Side-chain changes in a minibinder against a Bacillota NUDIX hydrolase

The target is a NUDIX hydrolase from Bacillota, with the sequence: MEHKTPKHIVAVAGYLTNEKDEVLLTKVHWRADTWELPGGQVEEGEALDQAVCREIKEETGLTVKPIGITGVYYNTSMHILAVVFKVAYVSGEIKIQSE

The starting minibinder has the sequence: MAEFLTLKEFIDAQIEVAEKIGKNPKRKKTGEKIIKAIRALYASLDEDFPDTSGLVSNKDLKTARIIFLVSQLLRNNQ

Modelled complex:
């Protein structure tokens, strides 16, 4: 019988504010139009801070840089470890309907 | 889509989602519990948090936490 090592998905999300103290959010169409922080799963071999910047670029078109961690969360039902970064705007304009 | 919202705008929008969940008669109590939880998380904005570095303020910590947990609450109930 093979030993089963516990496995966990690692996810990241980014917290970006603008000068009006507003937060960048994405609307999830397949989940009844709820708003969420932009983010996604960390890929194999990918650093977490790289993942959050990649996901924000993919979903919003913005280039950002990581500043620090705001929180770490674990979803026991889905076995997802989530790390939320504060990020800072570097460049770009929001592109509509990002994946 | 991507958009910039205030925390209050985000909370109001997510309460609307929870209200739609509760329009299903089989899920009315679930919607009510979600709304109560959203309001409690939003109220936690007034809690004291330990001071952190200037790069990530206590306001950033609280706001990011509230947004993430409200979104997770709705995700877990859809």
């Amino acid at each position: 019988m093979e030993h089963k090592t516990p496995k966990h998905i690692v996810a990241v999300a980014g917290y970006l504010t603008n000068e009006k103290d507003e937060v960048l959010l994405t609307k999830v169409h397949w989940r009844a139009d709820t708003w969420e922080l932009p983010g996604g799963q960390v890929e194999e071999g990918e650093a977490l801070d790289q993942a959050v910047c990649r996901e924000i670029k993919e979903e919003t078109g913005l280039t950002v840089k990581p500043i620090g961690i705001t929180g770490v969360y674990y979803n026991t039902s889905m076995h997802i470890l989530a790390v939320v970064f504060k990020v800072a705007y570097v460049s770009g304009e929001i592109k509509i309907q990002s994946e | 889509m991507a958009e910039f919202l205030t925390l209050k705008e985000f909370i109001d929008a997510q309460i609307e989602v929870a209200e739609k969940i509760g329009k299903n008669p089989k899920r009315k109590k679930t919607g009510e519990k979600i709304i109560k939880a959203i309001r409690a998380l939003y109220a936690s904005l007034d809690e004291d948090f330990p001071d952190t570095s200037g790069l990530v303020s206590n306001k950033d910590l609280k706001t990011a936490r509230i947004i993430f947990l409200v979104s997770q609450l709705l995700r877990n109930n859809q």

All structures and binding effects described here come from computation rather than experiment.

The first variant is Glu3Lys/Lys59Leu. Binder Glu3, in the binder's strand, pairs its backbone with target Leu25 and rests on target Trp35, while Lys59 in helix 3 forms a salt bridge with target Asp21. Once these mutations are introduced, the predicted interaction strengthens, and this design becomes the baseline. Lys3 keeps the old contacts, and Leu59 gives up the salt bridge to graze target Tyr15. These contacts do not explain the gain, and neither mutation can be credited alone.

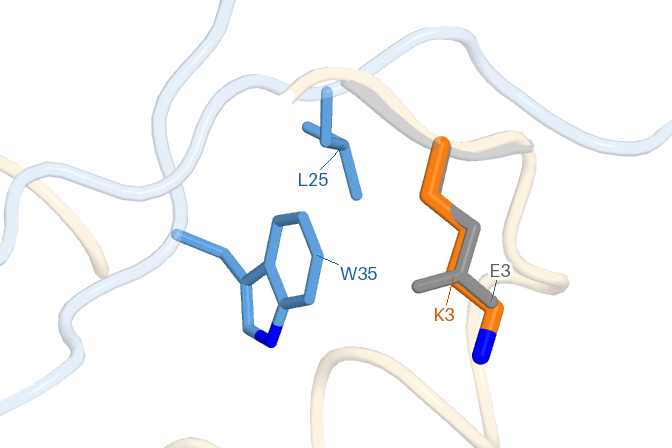
Glu3Lys is shown beside target Leu25 and Trp35, with the old side chain gray, the new one orange and target residues blue. Dashes in these pictures mark polar contacts in a single prediction; the discussion ignores those that don't recur across predictions.

Phe10Val/Ala64Glu changes a helix 1 ring lying against target Leu25 and Trp35, and a helix 3 alanine touching target Tyr15 and Thr70. In the model, this variant looks like neither a better nor a worse binder than the baseline, which stays. Val10 loses Trp35, while Glu64 reaches target Val84 and hydrogen-bonds to target Thr70, Tyr73 and the Gly71 backbone. Binder Ser71 also loses its hydrogen bond to the Trp35 backbone, so gains and losses may cancel.

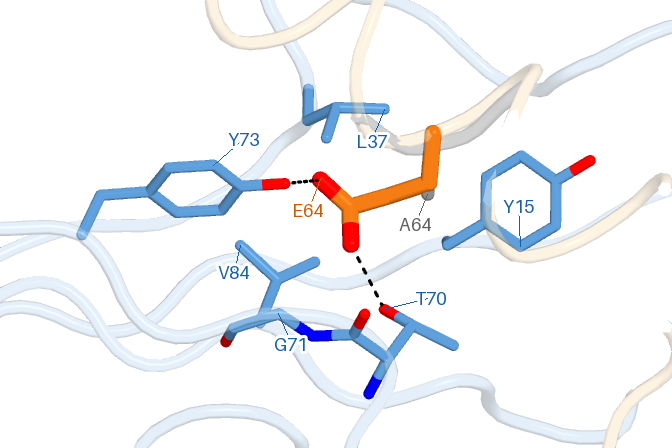
Ala64Glu is shown among target Tyr15, Thr70, Gly71, Tyr73 and Val84.

In Gln14Glu/Phe68Tyr, the original helix 1 glutamine hydrogen-bonds to the backbone of target Trp35, and the helix 3 phenylalanine sits against target Tyr73, Ala82 and Val84. The predicted grip neither tightens nor loosens, and the pair is dropped. Glu14 keeps the hydrogen bond and touches target Thr34, while Tyr68 covers the same patch, which probably explains the tolerance.

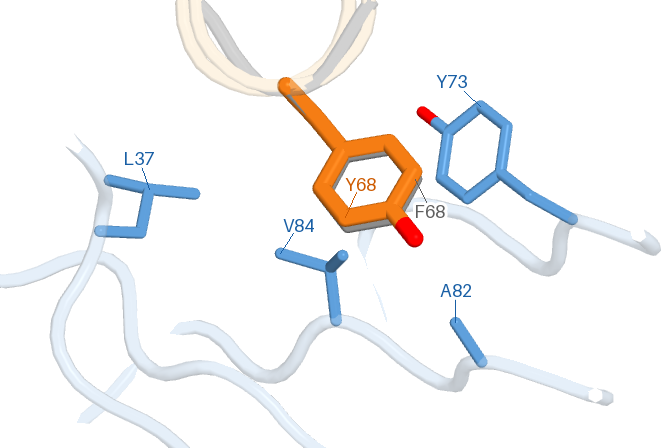
Phe68Tyr is shown with target Leu37, Tyr73, Ala82 and Val84.

Phe68Tyr alone adds a hydroxyl to the binder ring facing target Tyr73, Ala82 and Val84. The computed interaction persists essentially unaltered, so Phe68 stays. Tyrosine keeps these neighbors and also meets target Leu37, suggesting that the shared ring does the work.

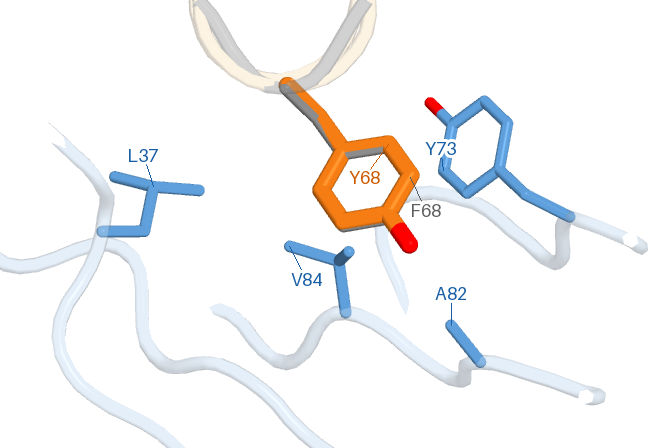
The single mutation Phe68Tyr appears beside target Leu37, Tyr73, Ala82 and Val84.

Arg65Trp replaces a helix 3 residue that only brushes target Tyr73. The variant is predicted to bind about as well as the baseline and is not kept. Trp65 lies more fully against Tyr73, but binder Leu55 loses contact with target Ile67, possibly offsetting the added aromatic packing.

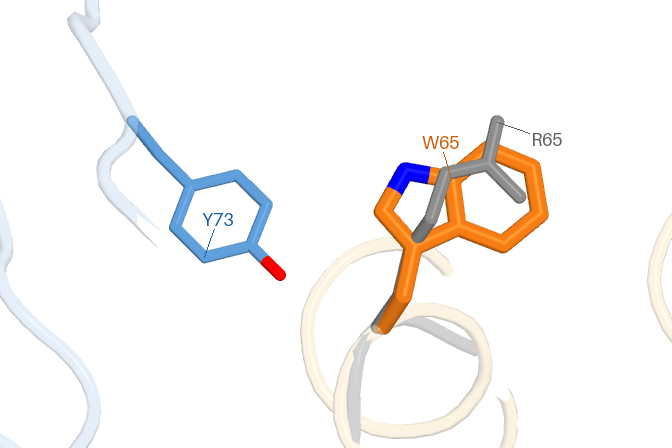
Arg65Trp is shown next to target Tyr73.

Met1Leu/Ile67Lys alters two sites. Binder Met1 pairs its backbone with target Lys27 and touches target Trp35, and Ile67 in helix 3 contacts target Val23 and Leu37. The modelled grip loosens, and both mutations are discarded. No reliable bound arrangement emerges, so new contacts cannot be assigned. One plausible cause is the cost of placing a charge against two aliphatic side chains, although the pair does not isolate this.

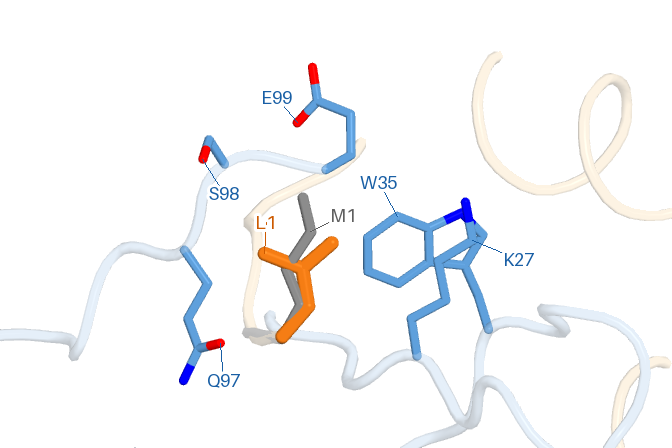
Met1Leu is shown with target Lys27, Trp35, Gln97, Ser98 and Glu99.

In Phe4His/Lys20Glu, the original strand phenylalanine nestles among target Leu16, Asn18, Glu22, Val23, Leu24 and Ile94, and the helix 1 lysine skims target Asp33. By prediction, this variant is neither a better nor a worse binder, so the baseline holds. His4 retains only Glu22 and Leu24, Glu20 has no lasting partner, and the backbone of binder Leu55 loses its hydrogen bond to target Lys86. The contacts leave it unclear why these losses cost so little.

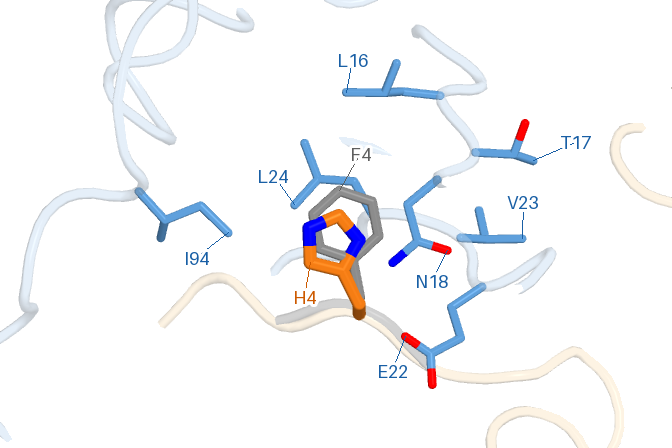
Phe4His is shown among target Leu16, Asn18, Glu22, Val23, Leu24 and Ile94.

Met1Leu/Ser71Thr changes the binder's first residue, beside target Lys27 and Trp35, along with a helix 3 serine that touches target Glu36 and hydrogen-bonds to the Trp35 backbone. The expected grip is about the same, and neither mutation is adopted. Both conservative replacements reproduce the old contacts. Since Leu1 is tolerated here, Lys67 is the likelier cause of the earlier weakening.

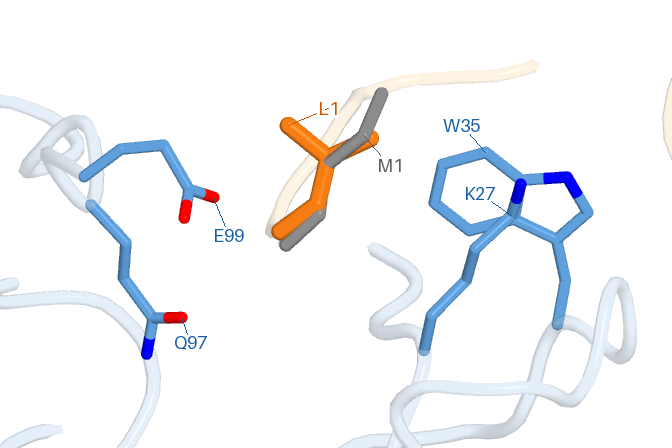
Met1Leu appears beside target Lys27, Trp35, Gln97 and Glu99.

Gln72Ser shortens a helix 3 side chain that just reaches target Asn75. With serine introduced, the predicted interaction is effectively unchanged, and the baseline remains. Ser72 makes no consistent contact, suggesting that the glutamine's light touch contributes little.

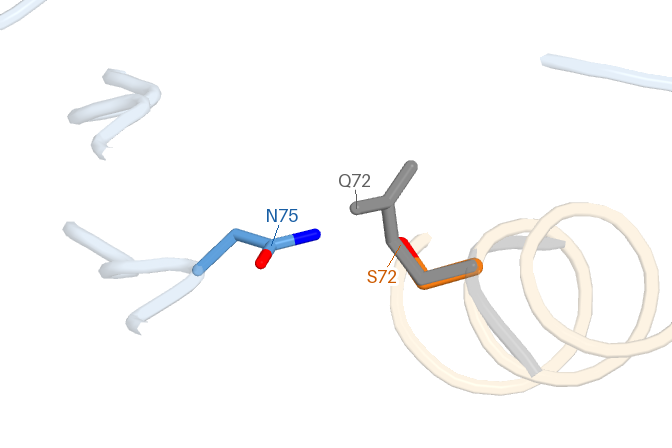
Gln72Ser is shown near target Asn75.

Val17Ile/Thr63Ile enlarges a helix 1 valine that grazes target Ala32, Asp33 and Thr34, and a helix 3 threonine resting on target Tyr15. The variant looks level with the baseline in predicted binding and is set aside. Ile17 settles against Thr34 and Ile63 stays on Tyr15, so the extra hydrophobic bulk apparently finds little more to cover.

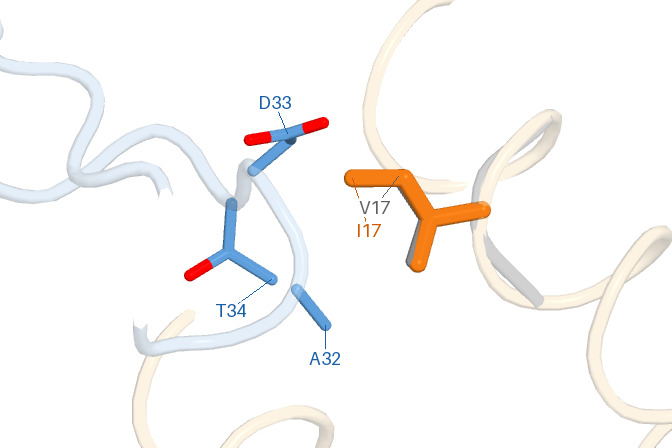
Val17Ile is shown with target Ala32, Asp33 and Thr34.

Leu5Met/Phe10Tyr changes strand and helix 1 residues that both lean on target Leu25 and Trp35. Binder Leu5 also pairs its backbone with target Val23. The computed grip neither tightens nor loosens, and the baseline stands. All these contacts survive, probably because flexible methionine and aromatic tyrosine can fill much the same space as the originals.

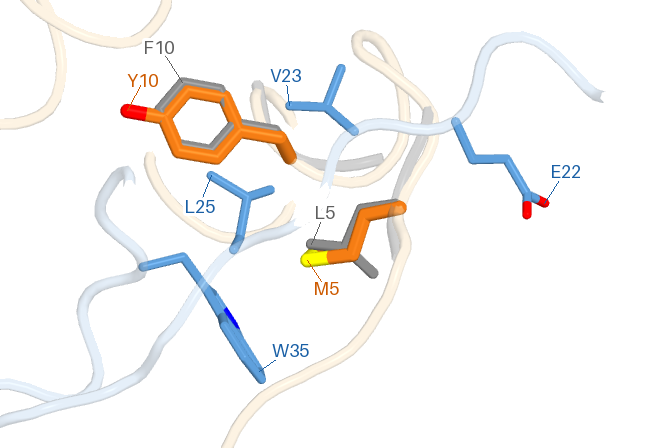
Leu5Met/Phe10Tyr is shown beside target Glu22, Val23, Leu25 and Trp35.

Ala2Thr replaces a small strand residue touching target Thr60. Once it is introduced, the modelled interaction persists at about the same strength, so Ala2 stays. Thr2 additionally reaches target Leu24, Thr26 and Ile94. The site evidently has room, but the added contacts may only repay the cost of partly burying a hydroxyl.

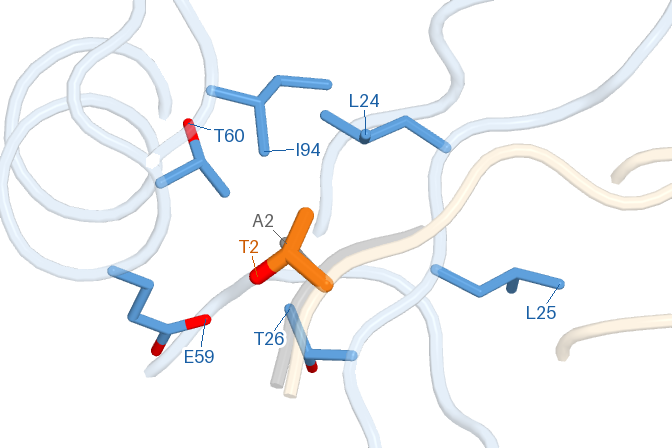
Ala2Thr is shown among target Leu24, Thr26, Thr60 and Ile94.

Asp51Asn removes a negative charge from a binder loop position that has no stable contact with the target. The variant is predicted to be a far better binder and becomes the baseline. Asn51 does not engage the target either, but binder Asp60 gains a hydrogen bond to target Tyr15, while the backbone of binder Leu55 loses its bond to target Lys86. The effect is presumably indirect, through overall charge or a shift in how the loop seats helix 3.

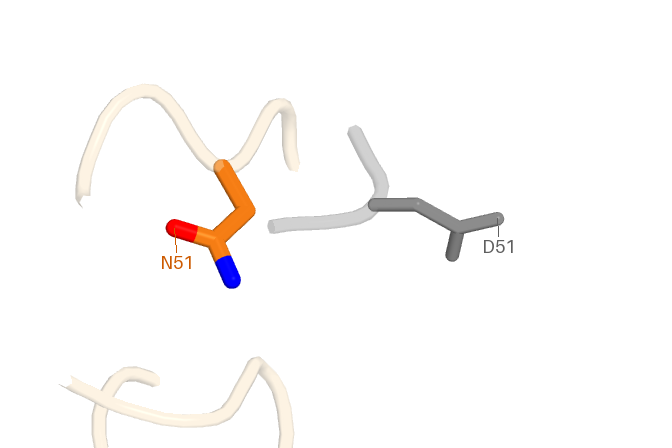
Asp51Asn is shown with the old binder laid onto the new pose and no target residue close enough to draw.

Asn58Gln lengthens a helix 3 residue that also lacks a regular target partner. The predicted grip loosens greatly, and Asn58 is retained. Gln58 makes no steady contact itself, yet the bond from binder Asp60 to target Tyr15 disappears and that from binder Leu55 to target Lys86 returns. This reversal suggests that local geometry here controls how the helix meets the target.

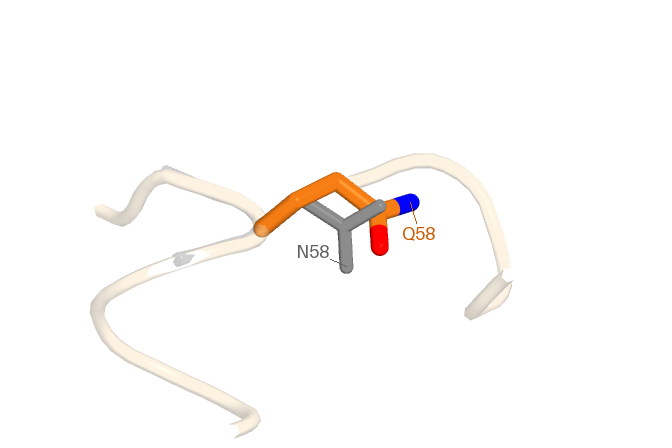
Asn58Gln is shown with no target residue near enough to draw.

Leu5Ile moves the side-chain branch point in the strand residue that pairs with target Val23 and contacts target Leu25 and Trp35. With this mutation, the computed interaction weakens, so Leu5 stays. Ile5 has the same partners, which leaves the loss unexplained by contacts. Since methionine is tolerated in an earlier pair, branching next to the backbone may fit less comfortably here.

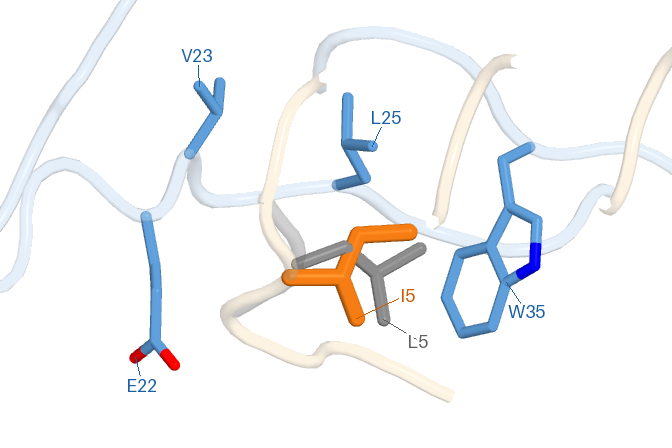
Leu5Ile is shown with target Glu22, Val23, Leu25 and Trp35.

Lys28Arg/Leu59Lys changes residues in helices 2 and 3, neither of which holds a target contact in the baseline. The variant looks neither better nor worse in predicted binding and is not carried forward. Arg28 remains unengaged, while Lys59 restores the salt bridge to target Asp21. That bridge seems to be worth little, as is common for ion pairs exposed to water.

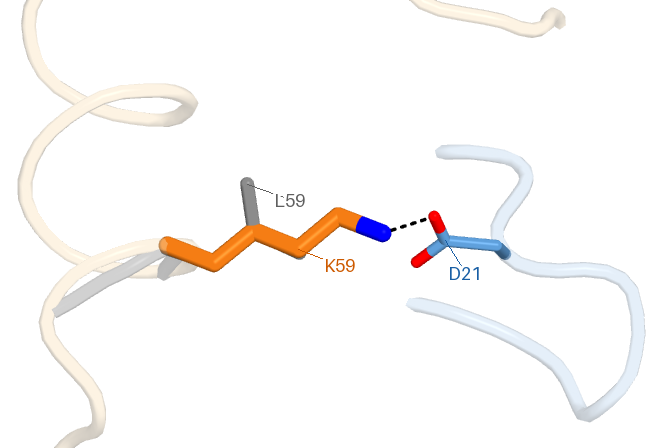
Leu59Lys is shown next to target Asp21.

Gln14Ser/Lys20Arg alters helix 1, where Gln14 hydrogen-bonds to the backbone of target Trp35 and Lys20 now has no persistent partner. The modelled grip tightens, and both mutations join the baseline. Ser14 loses the hydrogen bond, while Arg20 forms a salt bridge with target Asp33. Binder Ser71 also loses its bond to Trp35, and binder Arg75 no longer crowds the like-charged target Arg31. Better charge matching may explain the gain, though the two mutations' shares are unknown.

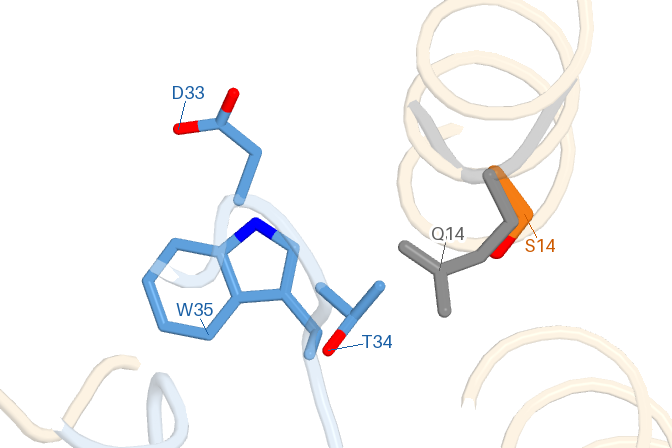
Gln14Ser is shown beside target Asp33, Thr34 and Trp35.

Ser53Glu/Thr63Gln changes a binder loop serine that brushes target Ile69 and the helix 3 threonine on target Tyr15. Once both are introduced, the predicted interaction weakens sharply, and they are rejected. Glu53 finds no stable partner. Gln63 hydrogen-bonds to Tyr15, binder Asp60 loses its own bond to that residue, and binder Arg75 again approaches target Arg31. Competition for Tyr15 or added negative charge in the loop could each be responsible.

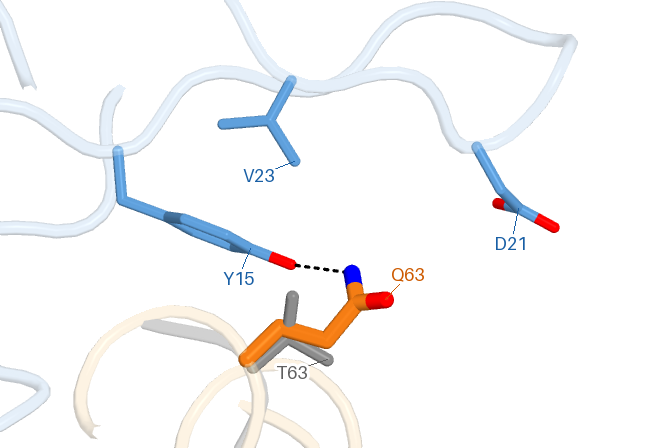
Thr63Gln is shown with target Tyr15, Asp21 and Val23.

The best design overall carries Glu3Lys/Gln14Ser/Lys20Arg/Asp51Asn/Lys59Leu and is predicted to bind far better than the starting one. Its sequence is: MAKFLTLKEFIDASIEVAERIGKNPKRKKTGEKIIKAIRALYASLDEDFPNTSGLVSNLDLKTARIIFLVSQLLRNNQ

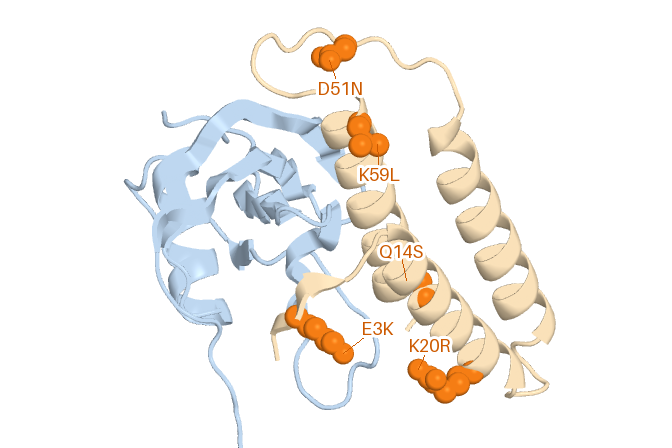
The whole final complex is shown with the target pale blue, the binder pale orange and side chains that differ from the start as orange spheres.

The predictions favor a binder whose backbone at positions 1, 3 and 5 pairs with target Lys27, Leu25 and Val23. Binder Leu5 and Phe10 cover target Leu25 and Trp35, with leucine preferred over isoleucine at position 5. Along helix 3, hydrophobic Ile67 meets target Val23 and Leu37, where lysine is probably best avoided, and either phenylalanine or tyrosine at 68 suits target Tyr73, Ala82 and Val84. Extra bulk at binder positions 2, 17 or 65 brings no predicted benefit in the variants tried.

Around this core, the favored design matches charges: binder Arg20 with target Asp33 (alongside serine at binder position 14), binder Arg75 with target Glu36, and binder Asp60 with target Lys86. The largest predicted changes all track the hydrogen bond from binder Asp60 to target Tyr15. The predictions therefore favor asparagine at binder positions 51 and 58, although neither steadily touches the target, and disfavor Asn58Gln and the Ser53Glu/Thr63Gln pair, in which that bond is lost.